The target is a bacterial DUF7768 domain-containing protein, possibly one domain of it.

Target sequence: MEKALAYVCCPSDAGKAKMQKYCRKIYELGYVPICPQFGFSPFLNEGEAEDMQAFQRMSHMVLRRCRMVVVCGKEMTGTMNTEISMADRLHIICTTLDGLIRIKEAQ

Starting minibinder sequence: QNRIFLNGNLTIEELKRVKKAIEEGKKNFYIDPKDVEKADKAGLRILKAIIEAAEDEEGRKKAIEELEKRIEELKKQ

Every structure and binding outcome described here is a computational prediction, not a measurement.

The first variant carries the binder replacements Phe5Met and Lys38Asn. Loop residue Phe5 grazes target Asp88, while Lys38, in helix 2, has no stable partner on the target. Computed binding is essentially unchanged, and the starting sequence remains the working design. Neither new side chain makes a lasting contact, suggesting that both positions are peripheral.

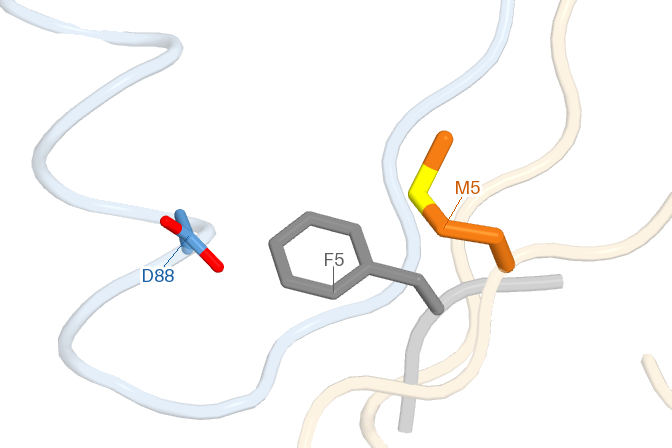
Phe5Met near target Asp88, with the old side chain in gray, the new one in orange and the target in blue. Dashes in these pictures mark polar contacts in a single prediction; the text follows the consensus of the predictions, so the two can differ.

Leu44Tyr and Lys48Leu alter helix 3, where Leu44 rests against target Arg102, and Lys48 lies on target Ile103 and hydrogen-bonds to the target backbone at Ala106. This variant underperforms in silico and is set aside. Its placement on the target is uncertain, so neither the larger ring nor the loss of lysine can be singled out.

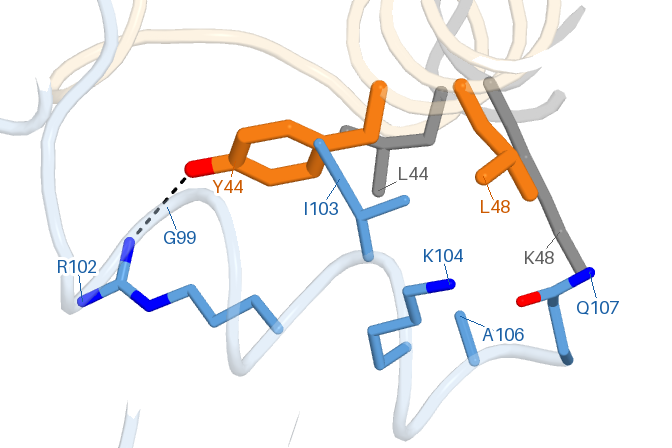
Leu44Tyr and Lys48Leu with target Arg102, Ile103, Lys104 and Ala106.

Leu44Ile changes only the leucine that meets target Arg102. Predicted affinity holds level, and leucine stays. The isoleucine merely brushes target Arg102, Ile103 and Ala106, so close packing here seems to contribute little.

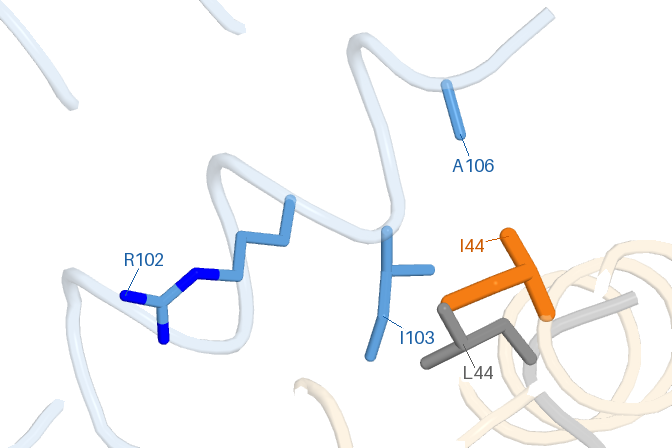
Leu44Ile beside target Arg102, Ile103 and Ala106.

Pro33Arg replaces a helix 2 proline that sits against target Thr95 and Thr96. Computed binding goes up sharply, and the variant becomes the working design. Arg33 lies along target Asp98, forms a salt bridge with it and makes a backbone hydrogen bond to target Thr96. The binder also shifts: Lys26 meets target His91, and Lys27 pairs its backbone with target His91 and Ile93, while Val36 loses its hydrogen bond to target Arg102 and Leu44 its packing there. The gain plausibly comes from the charge pair and from freeing a backbone NH, which proline lacks.

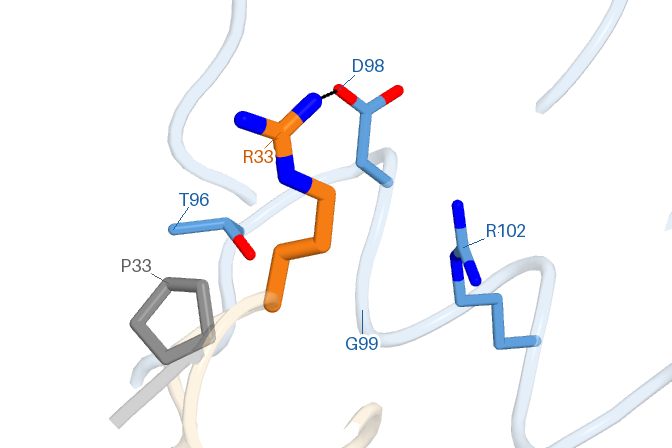
Pro33Arg with target Thr96, Asp98 and Arg102, the old binder superimposed on the new pose.

Leu47Met exchanges a helix 3 residue that contacts target Ile103. The variant performs about as well in silico as the working design and is not adopted. Methionine covers the same isoleucine, suggesting that either hydrophobic side chain can serve.

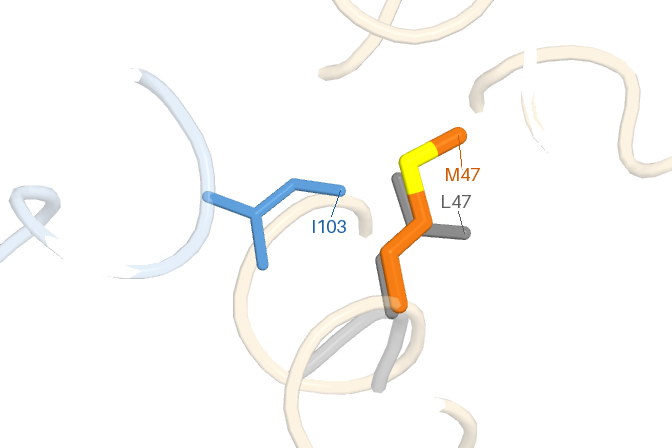
Leu47Met beside target Ile103.

Lys48Glu reverses the charge of another helix 3 residue lying on target Ile103. Predicted affinity falls, so lysine is retained. Glu48 keeps that contact and adds a salt bridge to target Lys104, and binder Ala54 reaches target Ile93, but the backbone bond between binder Lys27 and target His91 disappears. The new charge pair may be too weak to offset small disturbances elsewhere.

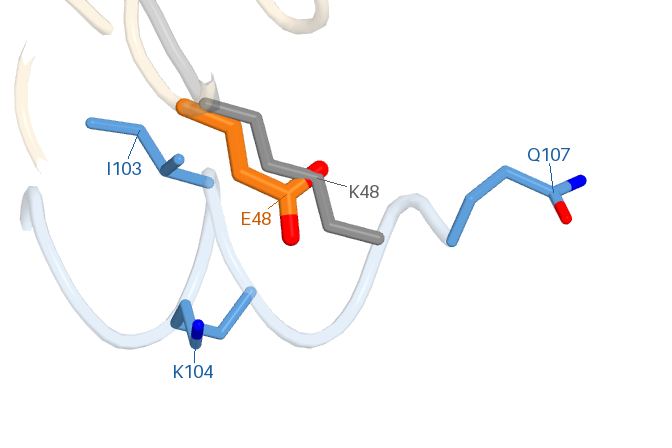
Lys48Glu with target Ile103, Lys104 and Gln107.

Asp56Gln affects a loop residue in only glancing contact with target Met1. Computed binding goes down steeply, and the replacement is discarded. The variant has no reliably predicted binding position. The aspartate's marginal contact does not explain this, although it might support the binder's own shape after helix 3.

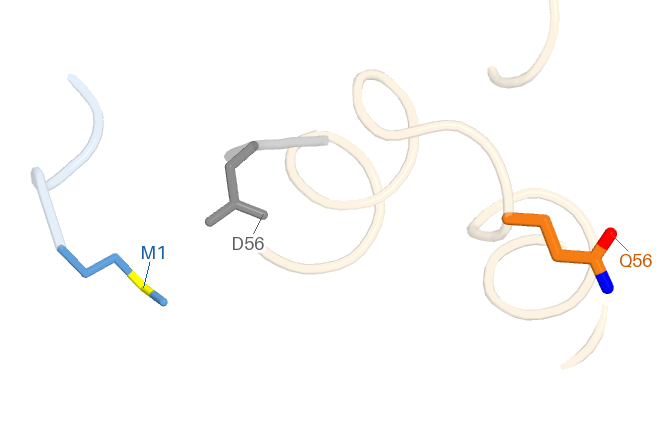
Asp56Gln near target Met1, the variant superimposed on the earlier pose.

Glu55Pro replaces a helix 3 glutamate that packs against and hydrogen-bonds to target Tyr31 and forms a salt bridge with target Lys104. The variant underperforms by a wide margin in silico, and Glu55 stays. No dependable pose emerges. Proline cannot supply either polar interaction and may also distort the end of the helix.

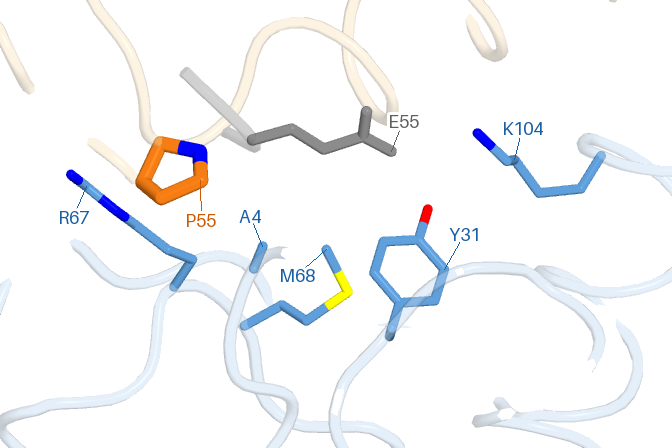
Glu55Pro with target Tyr31, Arg67 and Lys104, the variant superimposed on the earlier pose.

Arg3Leu and Asn28Ser change two loop residues facing target Asp88. Arg3 engages it through packing, a salt bridge and a backbone hydrogen bond, while Asn28 contacts and hydrogen-bonds to both Asp88 and target His91. Predicted affinity rises, and both replacements enter the working design. Leu3 keeps only the packing. Ser28 preserves the hydrogen bonds and adds one to the backbone of Asp88. Binder Asn2 gains a backbone hydrogen bond to Asp88, while Lys27 loses its bond to His91. A compact hydroxyl may fit this polar site better, though the two contributions cannot be separated. The Arg3 salt bridge appears dispensable in this combination.

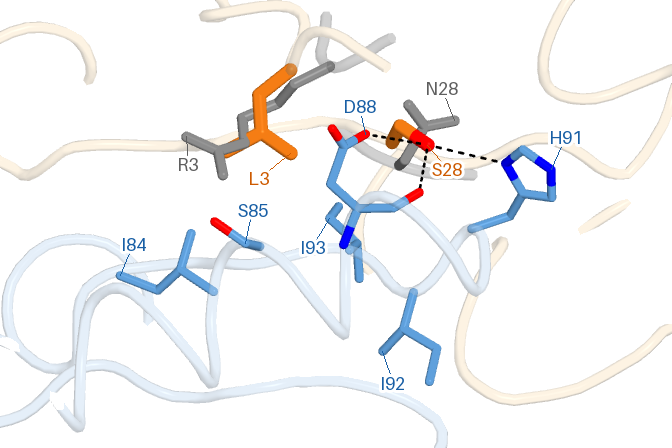
Arg3Leu and Asn28Ser with target Ile84, Asp88, His91 and Ile92.

Ser28Asp and Leu47Ile come next, replacing the serine bonded to target Asp88 and His91 and the leucine on target Ile103. Computed binding goes down markedly, and neither is kept. Ile47 still meets Ile103, but the binder shifts and Asp28 pairs with target Arg67. Binder Asn2 and Leu3 leave Asp88, and Phe29 comes off target Ile93, although Tyr30 and Arg33 find new contacts. Repulsion between Asp28 and Asp88 is a plausible cause, but an effect of Ile47 cannot be excluded.

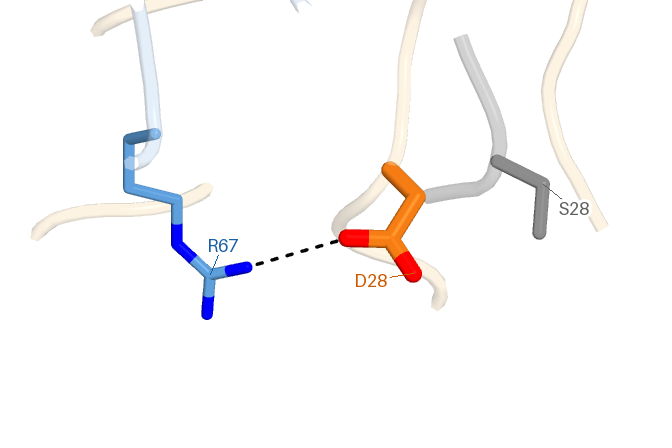
Ser28Asp with target Arg67, the old binder superimposed on the new pose.

Glu55Met returns to the glutamate that links target Tyr31 and Lys104. Predicted affinity falls a long way, leaving the working design as it was. Met55 settles against target Arg67 and Met68 instead. Binder Val36 and Ala54 gain contacts, but Ser28 loses a hydrogen bond to target Asp88, Ile31 leaves target Ile103, and Ile51 leaves target Thr95. Since helix-friendly methionine fares poorly just as proline does, the carboxylate itself probably matters.

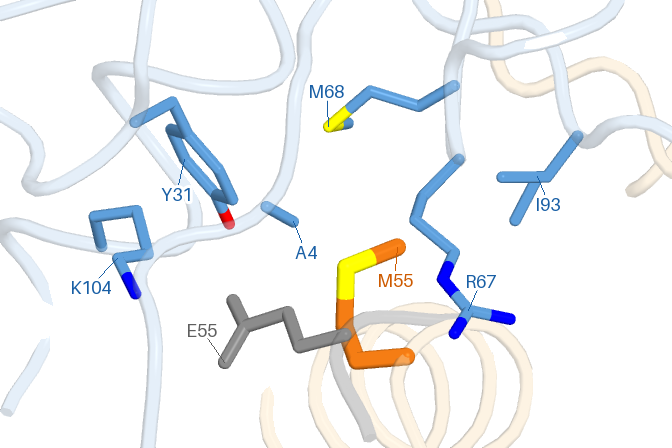
Glu55Met with target Tyr31, Arg67, Met68 and Lys104.

Gly25Asn adds a side chain at a loop position that skims target His91. Computed binding hardly moves, and glycine remains. Asparagine is just as loosely associated with the histidine, consistent with a position at the rim of the interface.

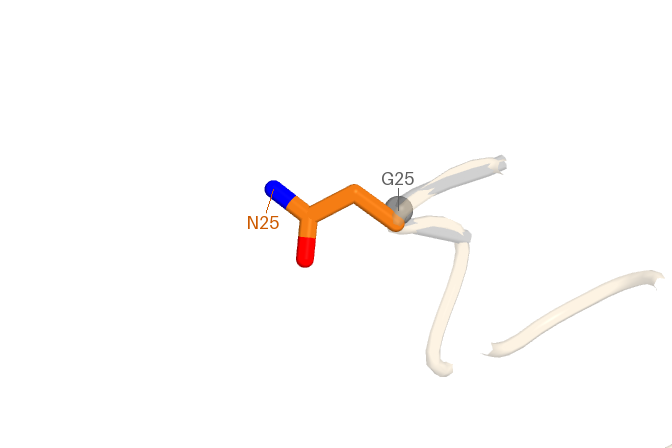
Gly25Asn, with no target residue close enough to be drawn.

Gln1Asn shortens the binder's first residue, which lightly touches target Asp88. This variant underperforms in silico and is dropped. Asn1 makes the same faint contact, so the contacts offer no explanation.

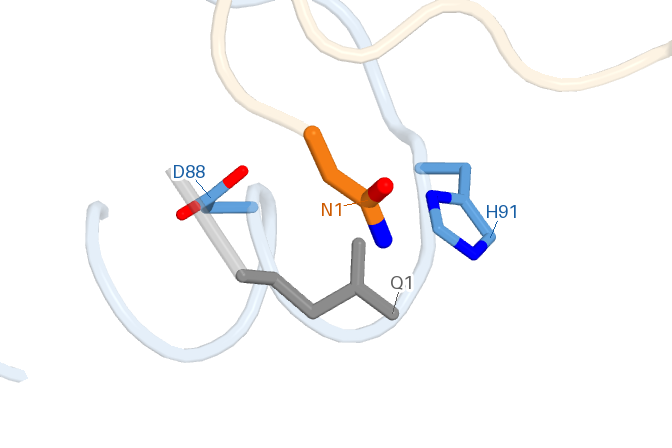
Gln1Asn near target Asp88 and His91, the old binder superimposed on the new pose.

Asp32Asn and Arg33Lys alter neighbors at the start of helix 2. Asp32 grazes target Thr96. Arg33 makes a backbone hydrogen bond to that threonine and packs and forms a salt bridge with target Asp98, despite lying near the positive target residues Lys74 and Arg102. Predicted affinity falls substantially, and both original residues stay. Asn32 remains marginal, while Lys33 keeps the backbone bond and packing but loses the salt bridge. Arginine's longer reach and broad guanidinium group may be needed for Asp98, though removing the charge of Asp32 could also contribute.

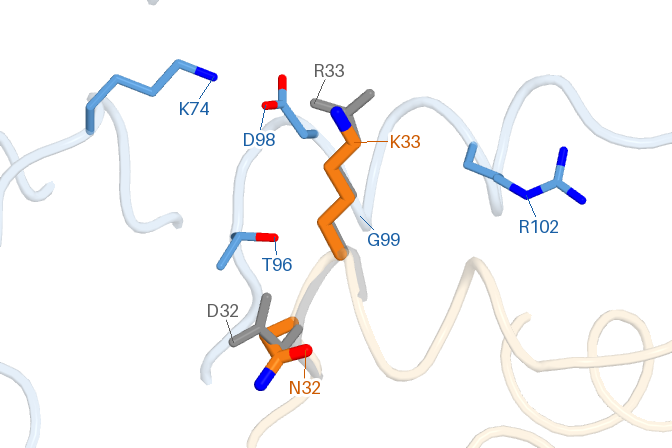
Asp32Asn and Arg33Lys with target Lys74, Thr96, Asp98 and Arg102.

Phe29Val shrinks a strand residue that covers target Ile93 and pairs its backbone with target Cys94. Computed binding goes down heavily, so phenylalanine is kept. Valine retains both interactions, and the contacts alone do not account for the loss. The ring may bury more hydrophobic surface or support the binder's core.

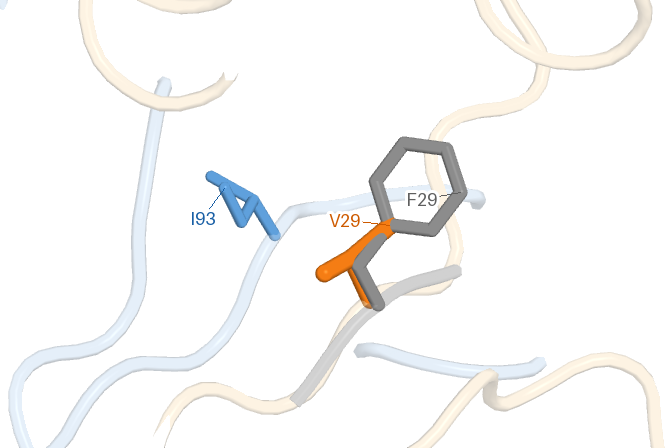
Phe29Val beside target Ile93.

Asn2His and Ile31Ser combine a loop change with a strand change. Asn2 makes a backbone hydrogen bond to target Asp88. Ile31 forms backbone hydrogen bonds with target Cys94, Thr95 and Thr96 and packs against target Thr95 and Ile103. The variant underperforms severely in silico and is not carried forward. Its bound arrangement cannot be predicted with confidence. Losing the hydrophobic isoleucine is a likely cause, but His2 may share responsibility.

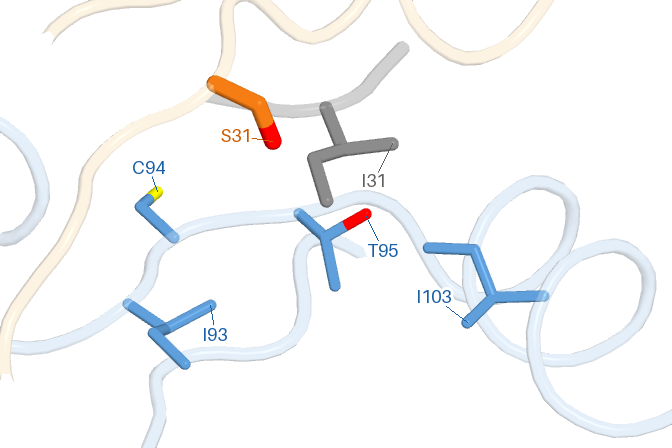
Ile31Ser with target Ile93, Cys94, Thr95 and Ile103.

Lys27Tyr changes the loop residue whose backbone pairs with target Ile93. Predicted affinity rises, making this variant the working design. Tyr27 keeps that pairing, restores the backbone bond to target His91 and packs against Ile93. The aromatic ring probably covers this hydrophobic residue better than lysine does, steadying the loop that leads into the binder's strand.

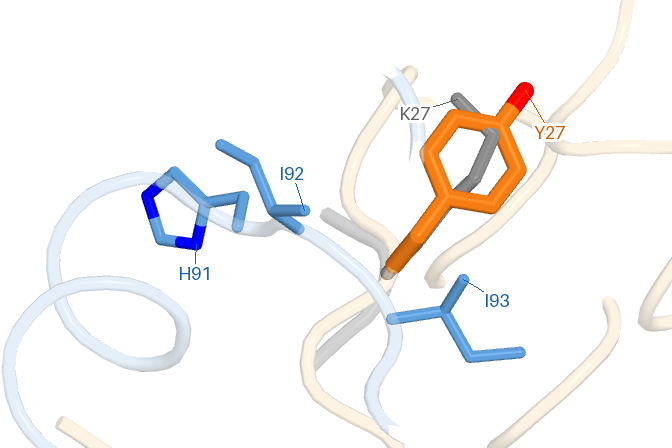
Lys27Tyr with target His91, Ile92 and Ile93.

Ser28Ala and Ile31Ser replace the serine that hydrogen-bonds to target Asp88 and His91 and the isoleucine that pairs with target Cys94 through Thr96 and packs on Thr95 and Ile103. Computed binding goes down considerably, and both are rejected. Ala28 only brushes target Asp88 and Ile92. Ser31 keeps backbone bonds to Thr95 and Thr96 but loses the packing and the Cys94 pairing. Binder Leu3 leaves Asp88 and Tyr27 loses its His91 bond, while Asn2 and Asp32 gain contacts. Both variants containing Ser31 fare poorly, which points toward a need for hydrophobic bulk there, although neither isolates it.

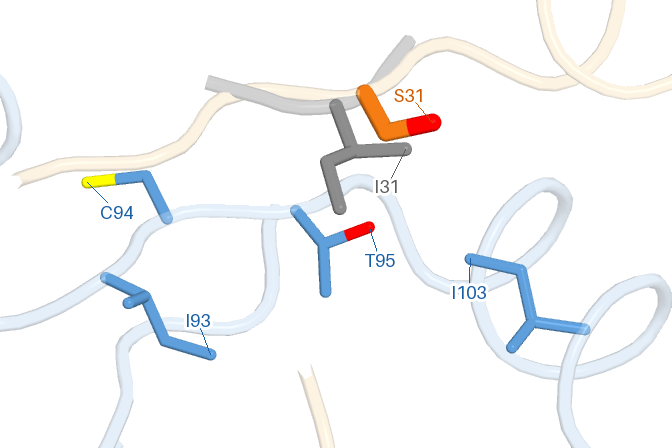
Ile31Ser beside target Ile93, Cys94, Thr95 and Ile103.

Glu58Val alters a helix 4 residue with no persistent target contact. Predicted affinity is about the same, and glutamate stays. Valine just reaches target Met1, apparently too lightly to matter.

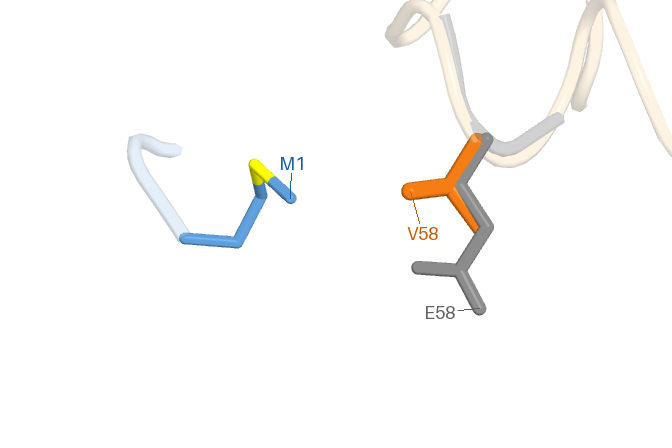
Glu58Val near target Met1.

The best design overall carries Arg3Leu, Lys27Tyr, Asn28Ser and Pro33Arg. It far outperforms the starting design in silico, and its interface is predicted with confidence.

Final minibinder sequence: QNLIFLNGNLTIEELKRVKKAIEEGKYSFYIDRKDVEKADKAGLRILKAIIEAAEDEEGRKKAIEELEKRIEELKKQ

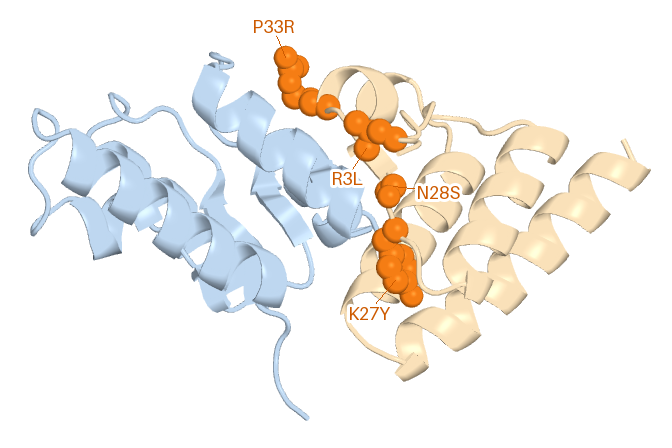
The final complex, with the target in pale blue, the binder in pale orange and the side chains that differ from the start as orange spheres.

The predictions favor a binder whose residues 27 to 31 pair backbone to backbone with the target from His91 to Thr96. Large side chains accompany that pairing: aromatic Tyr27 and Phe29 on target Ile93, Ile31 against target Thr95 and Ile103, and Tyr30, never varied, over target Val71, Ile84, Cys94 and Thr96. Binder Val36, Leu47, Lys48 and Ile51 complete the cover around target Ile103, with methionine tolerated at position 47.

Around this center, the predictions favor specific polar partners: arginine at binder position 33 for target Asp98, glutamate at 55 for target Tyr31 and Lys104, and a small, neutral hydrogen-bonding residue such as serine at 28 for target Asp88 and His91, adopted together with Leu3. Binder positions 5, 25, 38 and 58 accept the changes tried, and 44 accepts isoleucine.

The computed results argue against shrinking Phe29 or removing the carboxylate at 55 and, less conclusively, against serine at 31, lysine at 33 and aspartate or alanine at 28. They also caution against assuming that an added salt bridge helps, as Lys48Glu shows, or that residues with little target contact, such as Gln1 and Asp56, are free to change.